Scientist: The target is a sensory transduction regulator from Actinomycetota: MSRDPRTTVERFVAELEGETRRLAFAEWGITVDAAGWPLDVGLAIRDGLFRAQAHVIGPDRIDPHDLLRWNRQIPYLCFAHTRDGEVWIQGELPLSAIDPPQLDAFLGLLVLSVVQAREAAGRAKED

The starting binder is an antibody Fv: VH: EVQLVQSGAEVKKPGASVKVSCKASGYTYNSYFIHWVRQAPGQGLEWIGYIHFLYGIPTYARKFQGRVTMTADTSTSTVYMELSSLRSEDTAVYYCARGSLLRDNLLAYWGQGTLVTVSS VL: DVQVTQSPSSLSASVGDRVTITCRSSQSLQDIRGKNYLSWYLHKPGKAPQLLIYEASTRASGVPDRFSGSGSGTDFTLTISSLQPEDFATYYCQQILKTPLTFGQGTKVEIK

The predicted pose of the binder on its target:
């Protein structure tokens, strides 16, 4: 009963006002002006999931306890860090849930979460 | 066409609160930021803060922390800004303005403004 | 906080004049890809501010081509090539790099 998820994502990305690109079959990129510097969000349909990921900020800029606390408040998404401390945000939606309102909410939460994290890191540095 | 329509002028006494509304129309998606900016008589423009319309999460300028509250009602496409403990220097025209999903701080669309007068 | 300062605070000009307004930021507004987070607005009494220029040099939709923006980093310029009667207003620059989003103090353009 669901519409083709790939076509739905393709159309959604094409309607965004900003830097968007098709990277490969079922892979897209968008660039967001988030809290004063670029956020490159990678989008893909893979393994039956719509997946998003973005590099948020470098190491030692956000307390990992804060990341864990914020993760309690963001559905479908989580902050994570690499072995080297680089902070990422990532998440997935099942393809059966893909429609324009769900994409709007999911990507909106991703961008908002990054904006809030980057602003918190900036405020801590200034204090 | 994107439009932001604000509530009408208010006259308040010192110590009271005021709640200004901003209703958005002509936009398909809800993931955007509403900013509030004011201009006191004879002064320039001053940024107050923003709220994410869909998630209702605000950020306030330090000067207004503790006195301002922003809320969003997605069912009516309306954002509210409430300023408490009003003083005469809070007399100003208050504007809402919209940032987008991809450009959170770009204020391309503005409401018509709401005059708030604080006098005894 | 990022401060932006405009010059001049006011000026008198005639219709047809070339007008130049400068905006200086306390820190660079340029990101690692060369985008400058500076906007210019026109503001008339009793009206909402109107976005004229964003990203330092890009005209907003519907803005006449007599308005142009230039500069990068910390120094920016708004130019009106041939002033029209509807252009007598106060002009503001705004940095949009970091919250709190800060405006210049304004430049009032008055009829001579």
């Amino acid at each position: 009963m669901s519409r083709d998820p790939r076509t739905t994502v393709e159309r959604f990305v094409a309607e965004l006002e900003g830097e968007t690109r098709r990277l490969a079959f079922a892979e897209w990129g968008i660039t967001v002006d988030a809290a004063g510097w670029p956020l490159d969000v990678g989008l893909a349909i893979r393994d039956g999931l719509f997946r998003a990921q973005a590099h948020v900020i470098g190491p030692d800029r956000i307390d990992p306890h804060d990341l864990l606390r914020w993760n309690r408040q963001i559905p479908y998404l989580c902050f994570a860090h690499t072995r080297d401390g680089e902070v990422w945000i990532q998440g997935e939606l099942p393809l059966s849930a893909i429609d324009p309102p769900q994409l709007d909410a999911f990507l909106g939460l991703l961008v908002l979460s990054v904006v809030q994290a980057r602003e918190a890191a900036g405020r801590a540095k200034e204090d | 066409e994107v439009q932001l329509v604000q509530s009408g002028a208010e006259v308040k006494k010192p110590g009271a609160s005021v709640k200004v509304s901003c209703k958005a129309s002509g936009y398909t998606y809800n993931s955007y930021f509403i900013h509030w900016v004011r201009q006191a008589p004879g002064q320039g423009l001053e940024w107050i803060g923003y709220i994410h319309f869909l998630y209702g999460i605000p950020t306030y300028a330090r000067k207004f922390q503790g006195r301002v509250t922003m809320t969003a009602d997605t069912s009516t496409s309306t954002v509210y800004m409430e300023l408490s403990s009003l003083r005469s220097e809070d007399t100003a025209v208050y504007y809402c303005a919209r940032g987008s999903l991809l450009r959170d701080n770009l204020l391309a669309y503005w409401g018509q403004g709401t005059l708030v007068t604080v006098s005894s | 906080d990022v401060q932006v300062t405009q010059s001049p605070s006011s000026l008198s000009a005639s219709v047809g004049d070339r007008v130049t307004i400068t905006c200086r930021s306390s820190q660079s507004l340029q990101d690692i890809r060369g985008k400058n987070y500076l906007s210019w607005y026109l503001h008339k009494p009793g009206k909402a501010p109107q976005l004229l220029i964003y990203e330092a040099s890009t005209r907003a939709s519907g803005v006449p081509d007599r308005f142009s923006g230039s500069g990068s980093g910390t120094d920016f310029t708004l130019t009106i090539s041939s002033l029209q009667p509807e252009d007598f207003a106060t002009y503001y620059c705004q940095q949009i790099l970091k919250t709190p989003l800060t405006f210049g103090q304004g430049t009032k353009v008055e009829i001579k």

How does it sit?

Colleague: The structures are computed, so every binding effect is a prediction rather than a measurement. Numbering runs sequentially along each chain. Heavy-chain CDR-H1 and CDR-H2 lie along the target helix spanning Asp104 to Glu119, while heavy-chain Leu102 pairs its backbone with target Asp33 on a strand. The light chain covers the target from Asp33 to Asp40.

Scientist: What does heavy-chain Y55V do to binding strength?

Colleague: Tyr55, in CDR-H2, hydrogen-bonds to the target's Ala105 backbone and rests against its Leu109 and Leu112. Predicted binding decreases sharply. No reliable pose emerges, but valine is probably too short to cover those leucines.

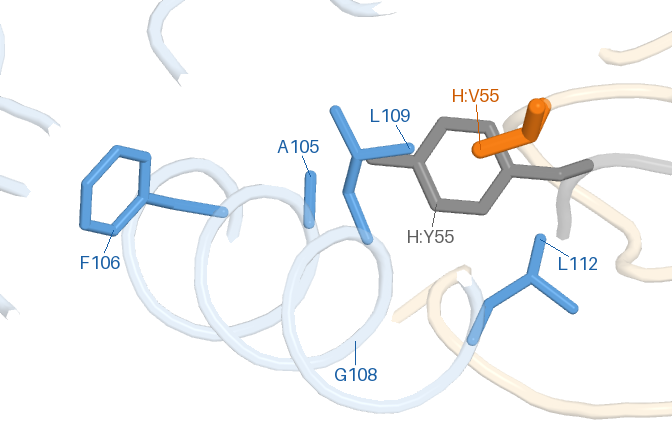
Heavy-chain Y55V near target Ala105, Leu109 and Leu112, with the old side chain gray, the new orange and target residues blue. Each close-up shows one of several predicted models, with close polar atoms joined by dashes; the discussion ignores those that don't recur across predictions.

Scientist: In what direction, if any, does heavy-chain T59H move binding?

Colleague: Thr59, in the same loop, grazes target Glu119. Predicted binding stays about level. Histidine lies more fully against Glu119, apparently to little benefit, so the starting design remains the baseline.

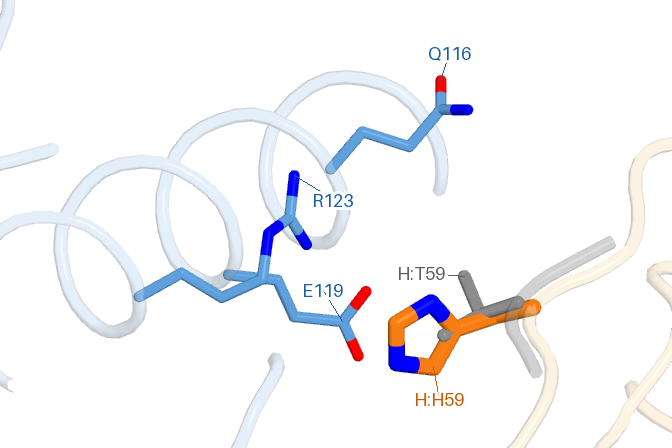
Heavy-chain T59H near target Gln116, Glu119 and Arg123.

Scientist: Is heavy-chain N30F likely to hurt the interaction?

Colleague: Asn30, in CDR-H1, hydrogen-bonds through its backbone to target Asp104. Yes, the predicted damage is severe, and the pose is uncertain. Phenylalanine could make the same backbone bond, so the contacts don't explain this.

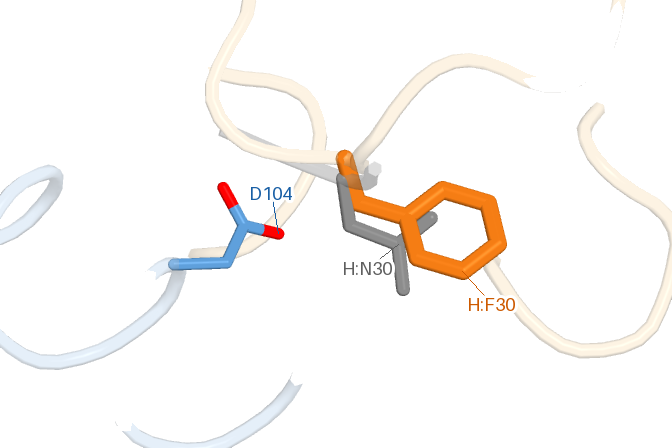
Heavy-chain N30F near target Asp104.

Scientist: What is the impact of heavy-chain R103Y?

Colleague: Arg103, in CDR-H3, only brushes target Glu17 and Asp33. Computed binding strength drops steeply. This candidate cannot be placed confidently; perhaps a bulky neutral ring suits that acidic patch poorly.

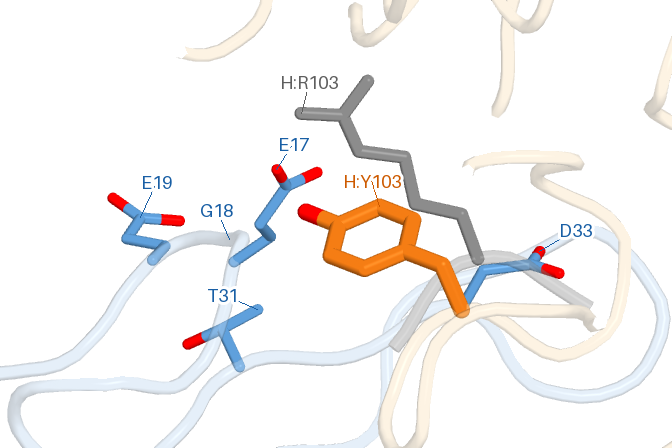
Heavy-chain R103Y near target Glu17, Glu19 and Asp33.

Scientist: Which way does light-chain L97K move binding?

Colleague: Leu97, in CDR-L3, sits against target Gly36, their backbones hydrogen-bonded. Predicted binding moves strongly upward, making this the baseline. Lysine also touches Gly36 and hydrogen-bonds to its backbone. Elsewhere, heavy-chain Arg103 settles against target Asp33, light-chain Asp31 meets target Trp37, and light-chain Lys98 forms a salt bridge with target Glu126. The benefit may come from this broader fit.

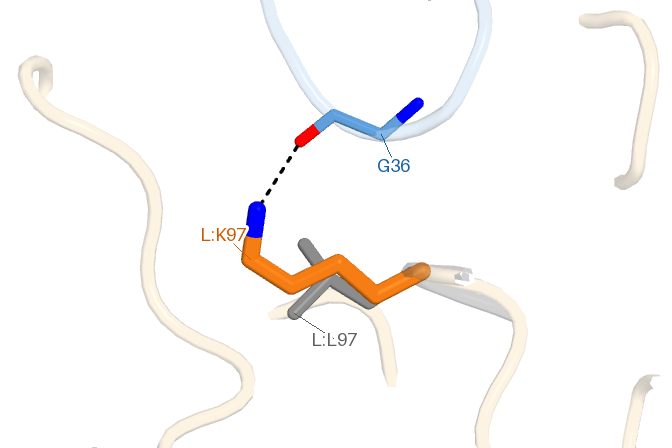
Light-chain L97K near target Gly36.

Scientist: Would heavy-chain R103K hurt?

Colleague: Arg103 now leans on target Asp33. No, the substitution is predicted to help, and it joins the baseline. Lysine keeps that contact and adds a salt bridge to Asp33, suggesting that its compact charged tip fits the site better.

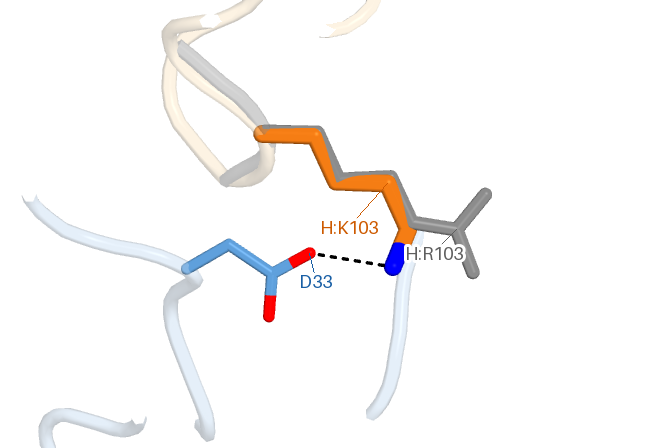
Heavy-chain R103K near target Asp33.

Scientist: How does light-chain Y37R affect binding strength?

Colleague: Tyr37, in CDR-L1, hydrogen-bonds to target Asp33 and covers both it and Gly36. Modelled strength decreases. Arginine forms a salt bridge with Asp33, but light-chain Lys35 loses its own, so the charges may compete. Light-chain Lys97 also loses a hydrogen bond to target Gly36, and heavy-chain Leu102 leaves target Ile30.

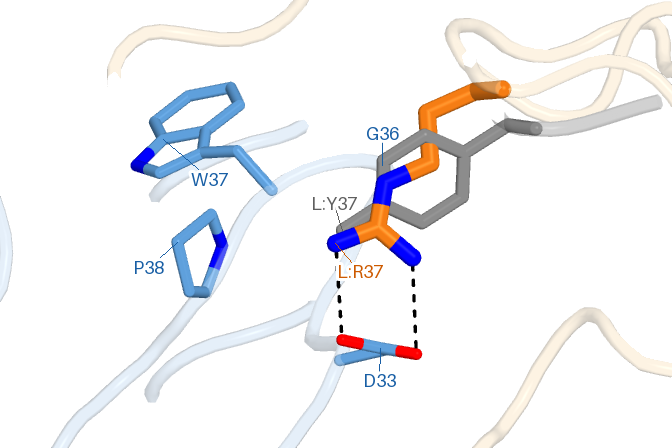
Light-chain Y37R near target Asp33 and Gly36.

Scientist: Where does light-chain Y37T take binding?

Colleague: It replaces the same tyrosine over target Asp33 and Gly36, and the prediction moves far downward. Threonine makes no lasting target contact, probably for lack of reach. Although heavy-chain Leu102 gains contact with target Val32, heavy-chain Lys103 loses its packing against target Asp33, and heavy-chain Asp104 its backbone bond there. Heavy-chain Ser31 also loses a hydrogen bond to target Asp104.

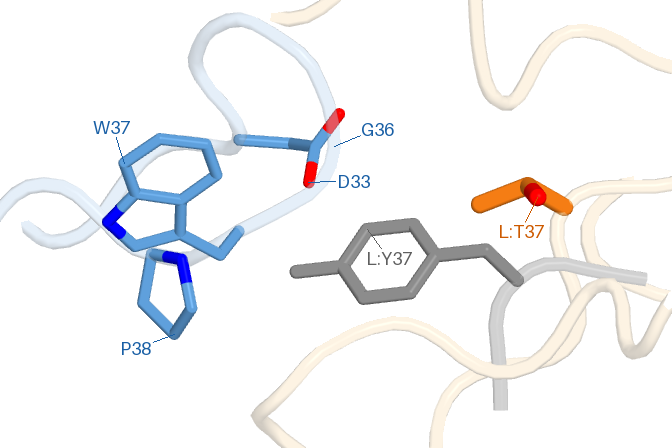
Light-chain Y37T near target Asp33 and Gly36.

Scientist: Is light-chain R33D likely to harm the interaction?

Colleague: Arg33, in CDR-L1, lies against target Pro38 and forms a salt bridge with target Asp40. Yes, the expected harm is large. There is no dependable pose, but swapping a positive charge for a negative one plausibly turns attraction into repulsion.

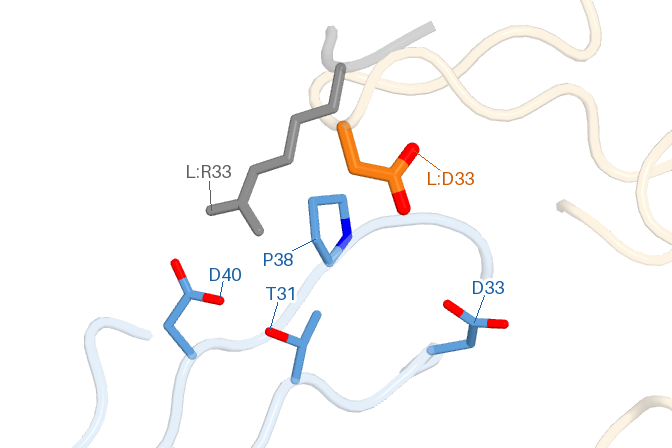
Light-chain R33D, laid onto the earlier design's pose, near target Asp33, Pro38 and Asp40.

Scientist: What effect does heavy-chain Y55F have?

Colleague: Tyr55 touches target Ala105, Leu109 and Leu112, and bonds to the Ala105 backbone. Predicted binding strength decreases. Phenylalanine preserves the packing and also meets target Gly108, but lacks the hydrogen bond. Together with valine's larger drop, this suggests that both ring and hydroxyl contribute.

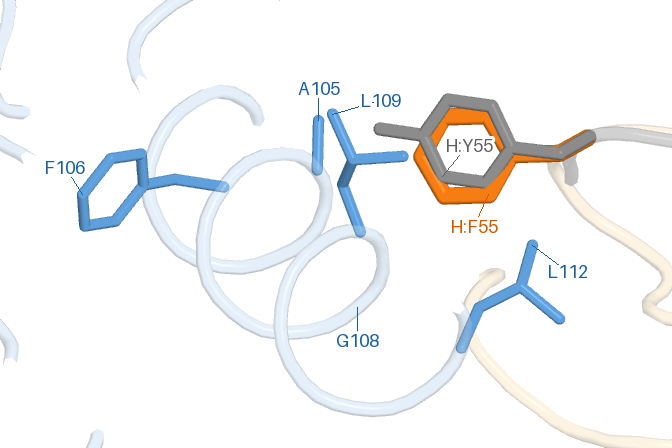
Heavy-chain Y55F near target Ala105, Gly108, Leu109 and Leu112.

Scientist: In what direction does light-chain K97N shift binding?

Colleague: Lys97 nestles against target Gly36, bonding to its backbone through both main chain and side chain. Computed binding shifts downward. Asparagine keeps a hydrogen bond but loses the packing and backbone pairing. Target Trp37 trades contact with light-chain Asp31 for light-chain Tyr37, and heavy-chain Asp104 meets target Ala34. Lysine's length or charge may be what both asparagine and leucine lack.

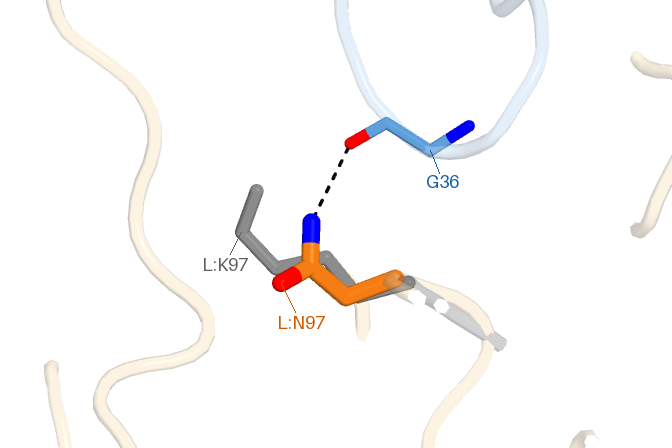
Light-chain K97N near target Gly36.

Scientist: Does light-chain R33V hurt?

Colleague: Arg33 still holds target Pro38 and Asp40. Yes, binding is predicted to weaken. Valine retains the proline contact without the salt bridge. Removing the positive charge seems costly, though less so than reversing it.

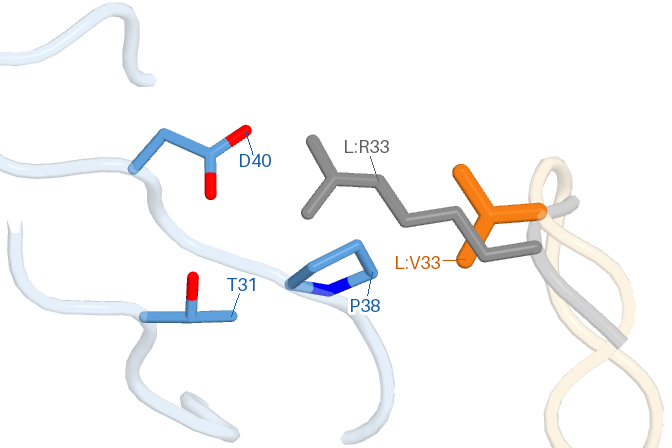
Light-chain R33V near target Pro38 and Asp40.

Scientist: What does light-chain Y37W do to binding strength?

Colleague: Tyr37 still covers target Asp33 and Gly36, hydrogen-bonding to the former. Predicted strength decreases greatly. Tryptophan touches both but bonds to the Gly36 backbone instead. Light-chain Lys97 loses a bond there, and heavy-chain Leu102 loses target Ile30. The larger ring probably disturbs its neighbours, and the baseline keeps tyrosine.

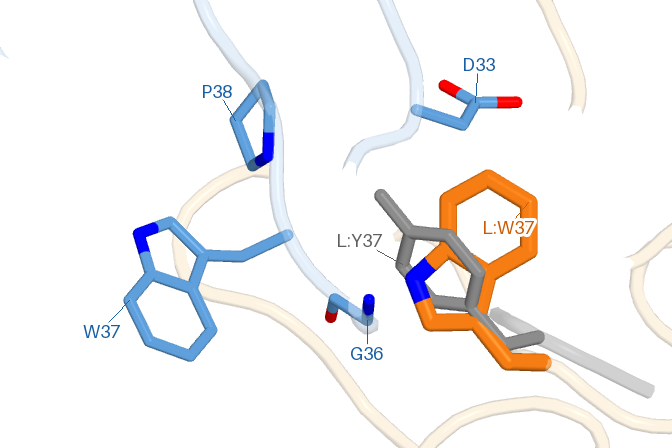
Light-chain Y37W near target Asp33 and Gly36.

Scientist: Which way, if any, does heavy-chain D104P move binding?

Colleague: Heavy-chain Asp104, in CDR-H3, hydrogen-bonds to the backbones of target Asp33 and Ala35. Predicted binding moves upward, and the substitution is kept. Proline gives up those bonds and only skims target Val32, Asp33 and Val111, while heavy-chain Lys103 loses its packing against Asp33. The contacts don't explain the gain. Proline might stiffen the loop, or removing a negative charge might suit this acidic surface.

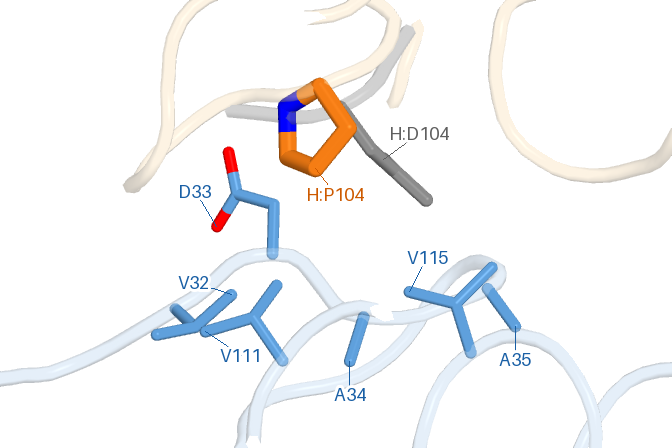
Heavy-chain D104P near target Val32, Asp33, Ala35 and Val111.

Scientist: Which candidate is best overall?

Colleague: The one combining light-chain L97K with heavy-chain R103K+D104P. It has a confidently modelled interface and is predicted to bind far better than the start: VH: EVQLVQSGAEVKKPGASVKVSCKASGYTYNSYFIHWVRQAPGQGLEWIGYIHFLYGIPTYARKFQGRVTMTADTSTSTVYMELSSLRSEDTAVYYCARGSLLKPNLLAYWGQGTLVTVSS VL: DVQVTQSPSSLSASVGDRVTITCRSSQSLQDIRGKNYLSWYLHKPGKAPQLLIYEASTRASGVPDRFSGSGSGTDFTLTISSLQPEDFATYYCQQIKKTPLTFGQGTKVEIK

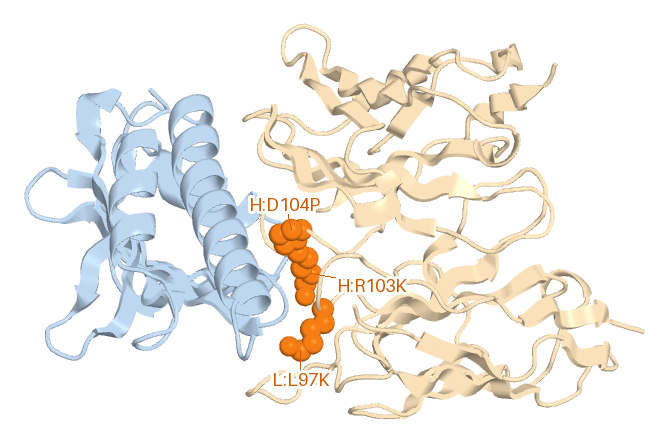
The whole final complex, with the target pale blue, the binder pale orange and side chains that differ from the start as orange spheres.

Scientist: What does this target want from a binder?

Colleague: Along the target helix, the predictions favor a ring with a hydroxyl at heavy-chain position 55. Heavy-chain Tyr29, Ser31, Leu101 and Leu102 also carry the modelled interface, though no substitution tests them.

Around the target's acidic strands, they favor well-placed positive charges: heavy-chain Lys103 for target Asp33, light-chain Arg33 for target Asp40, and light-chain Lys97 by the intervening Gly36 loop. They also prefer proline to aspartate at heavy-chain 104, and tyrosine to arginine, threonine or tryptophan at light-chain 37, so even a new salt bridge can be a poor trade.

They argue against trimming heavy-chain Tyr55, putting aromatic bulk at heavy-chain 30 or 103, and removing or especially reversing the charge at light-chain 33.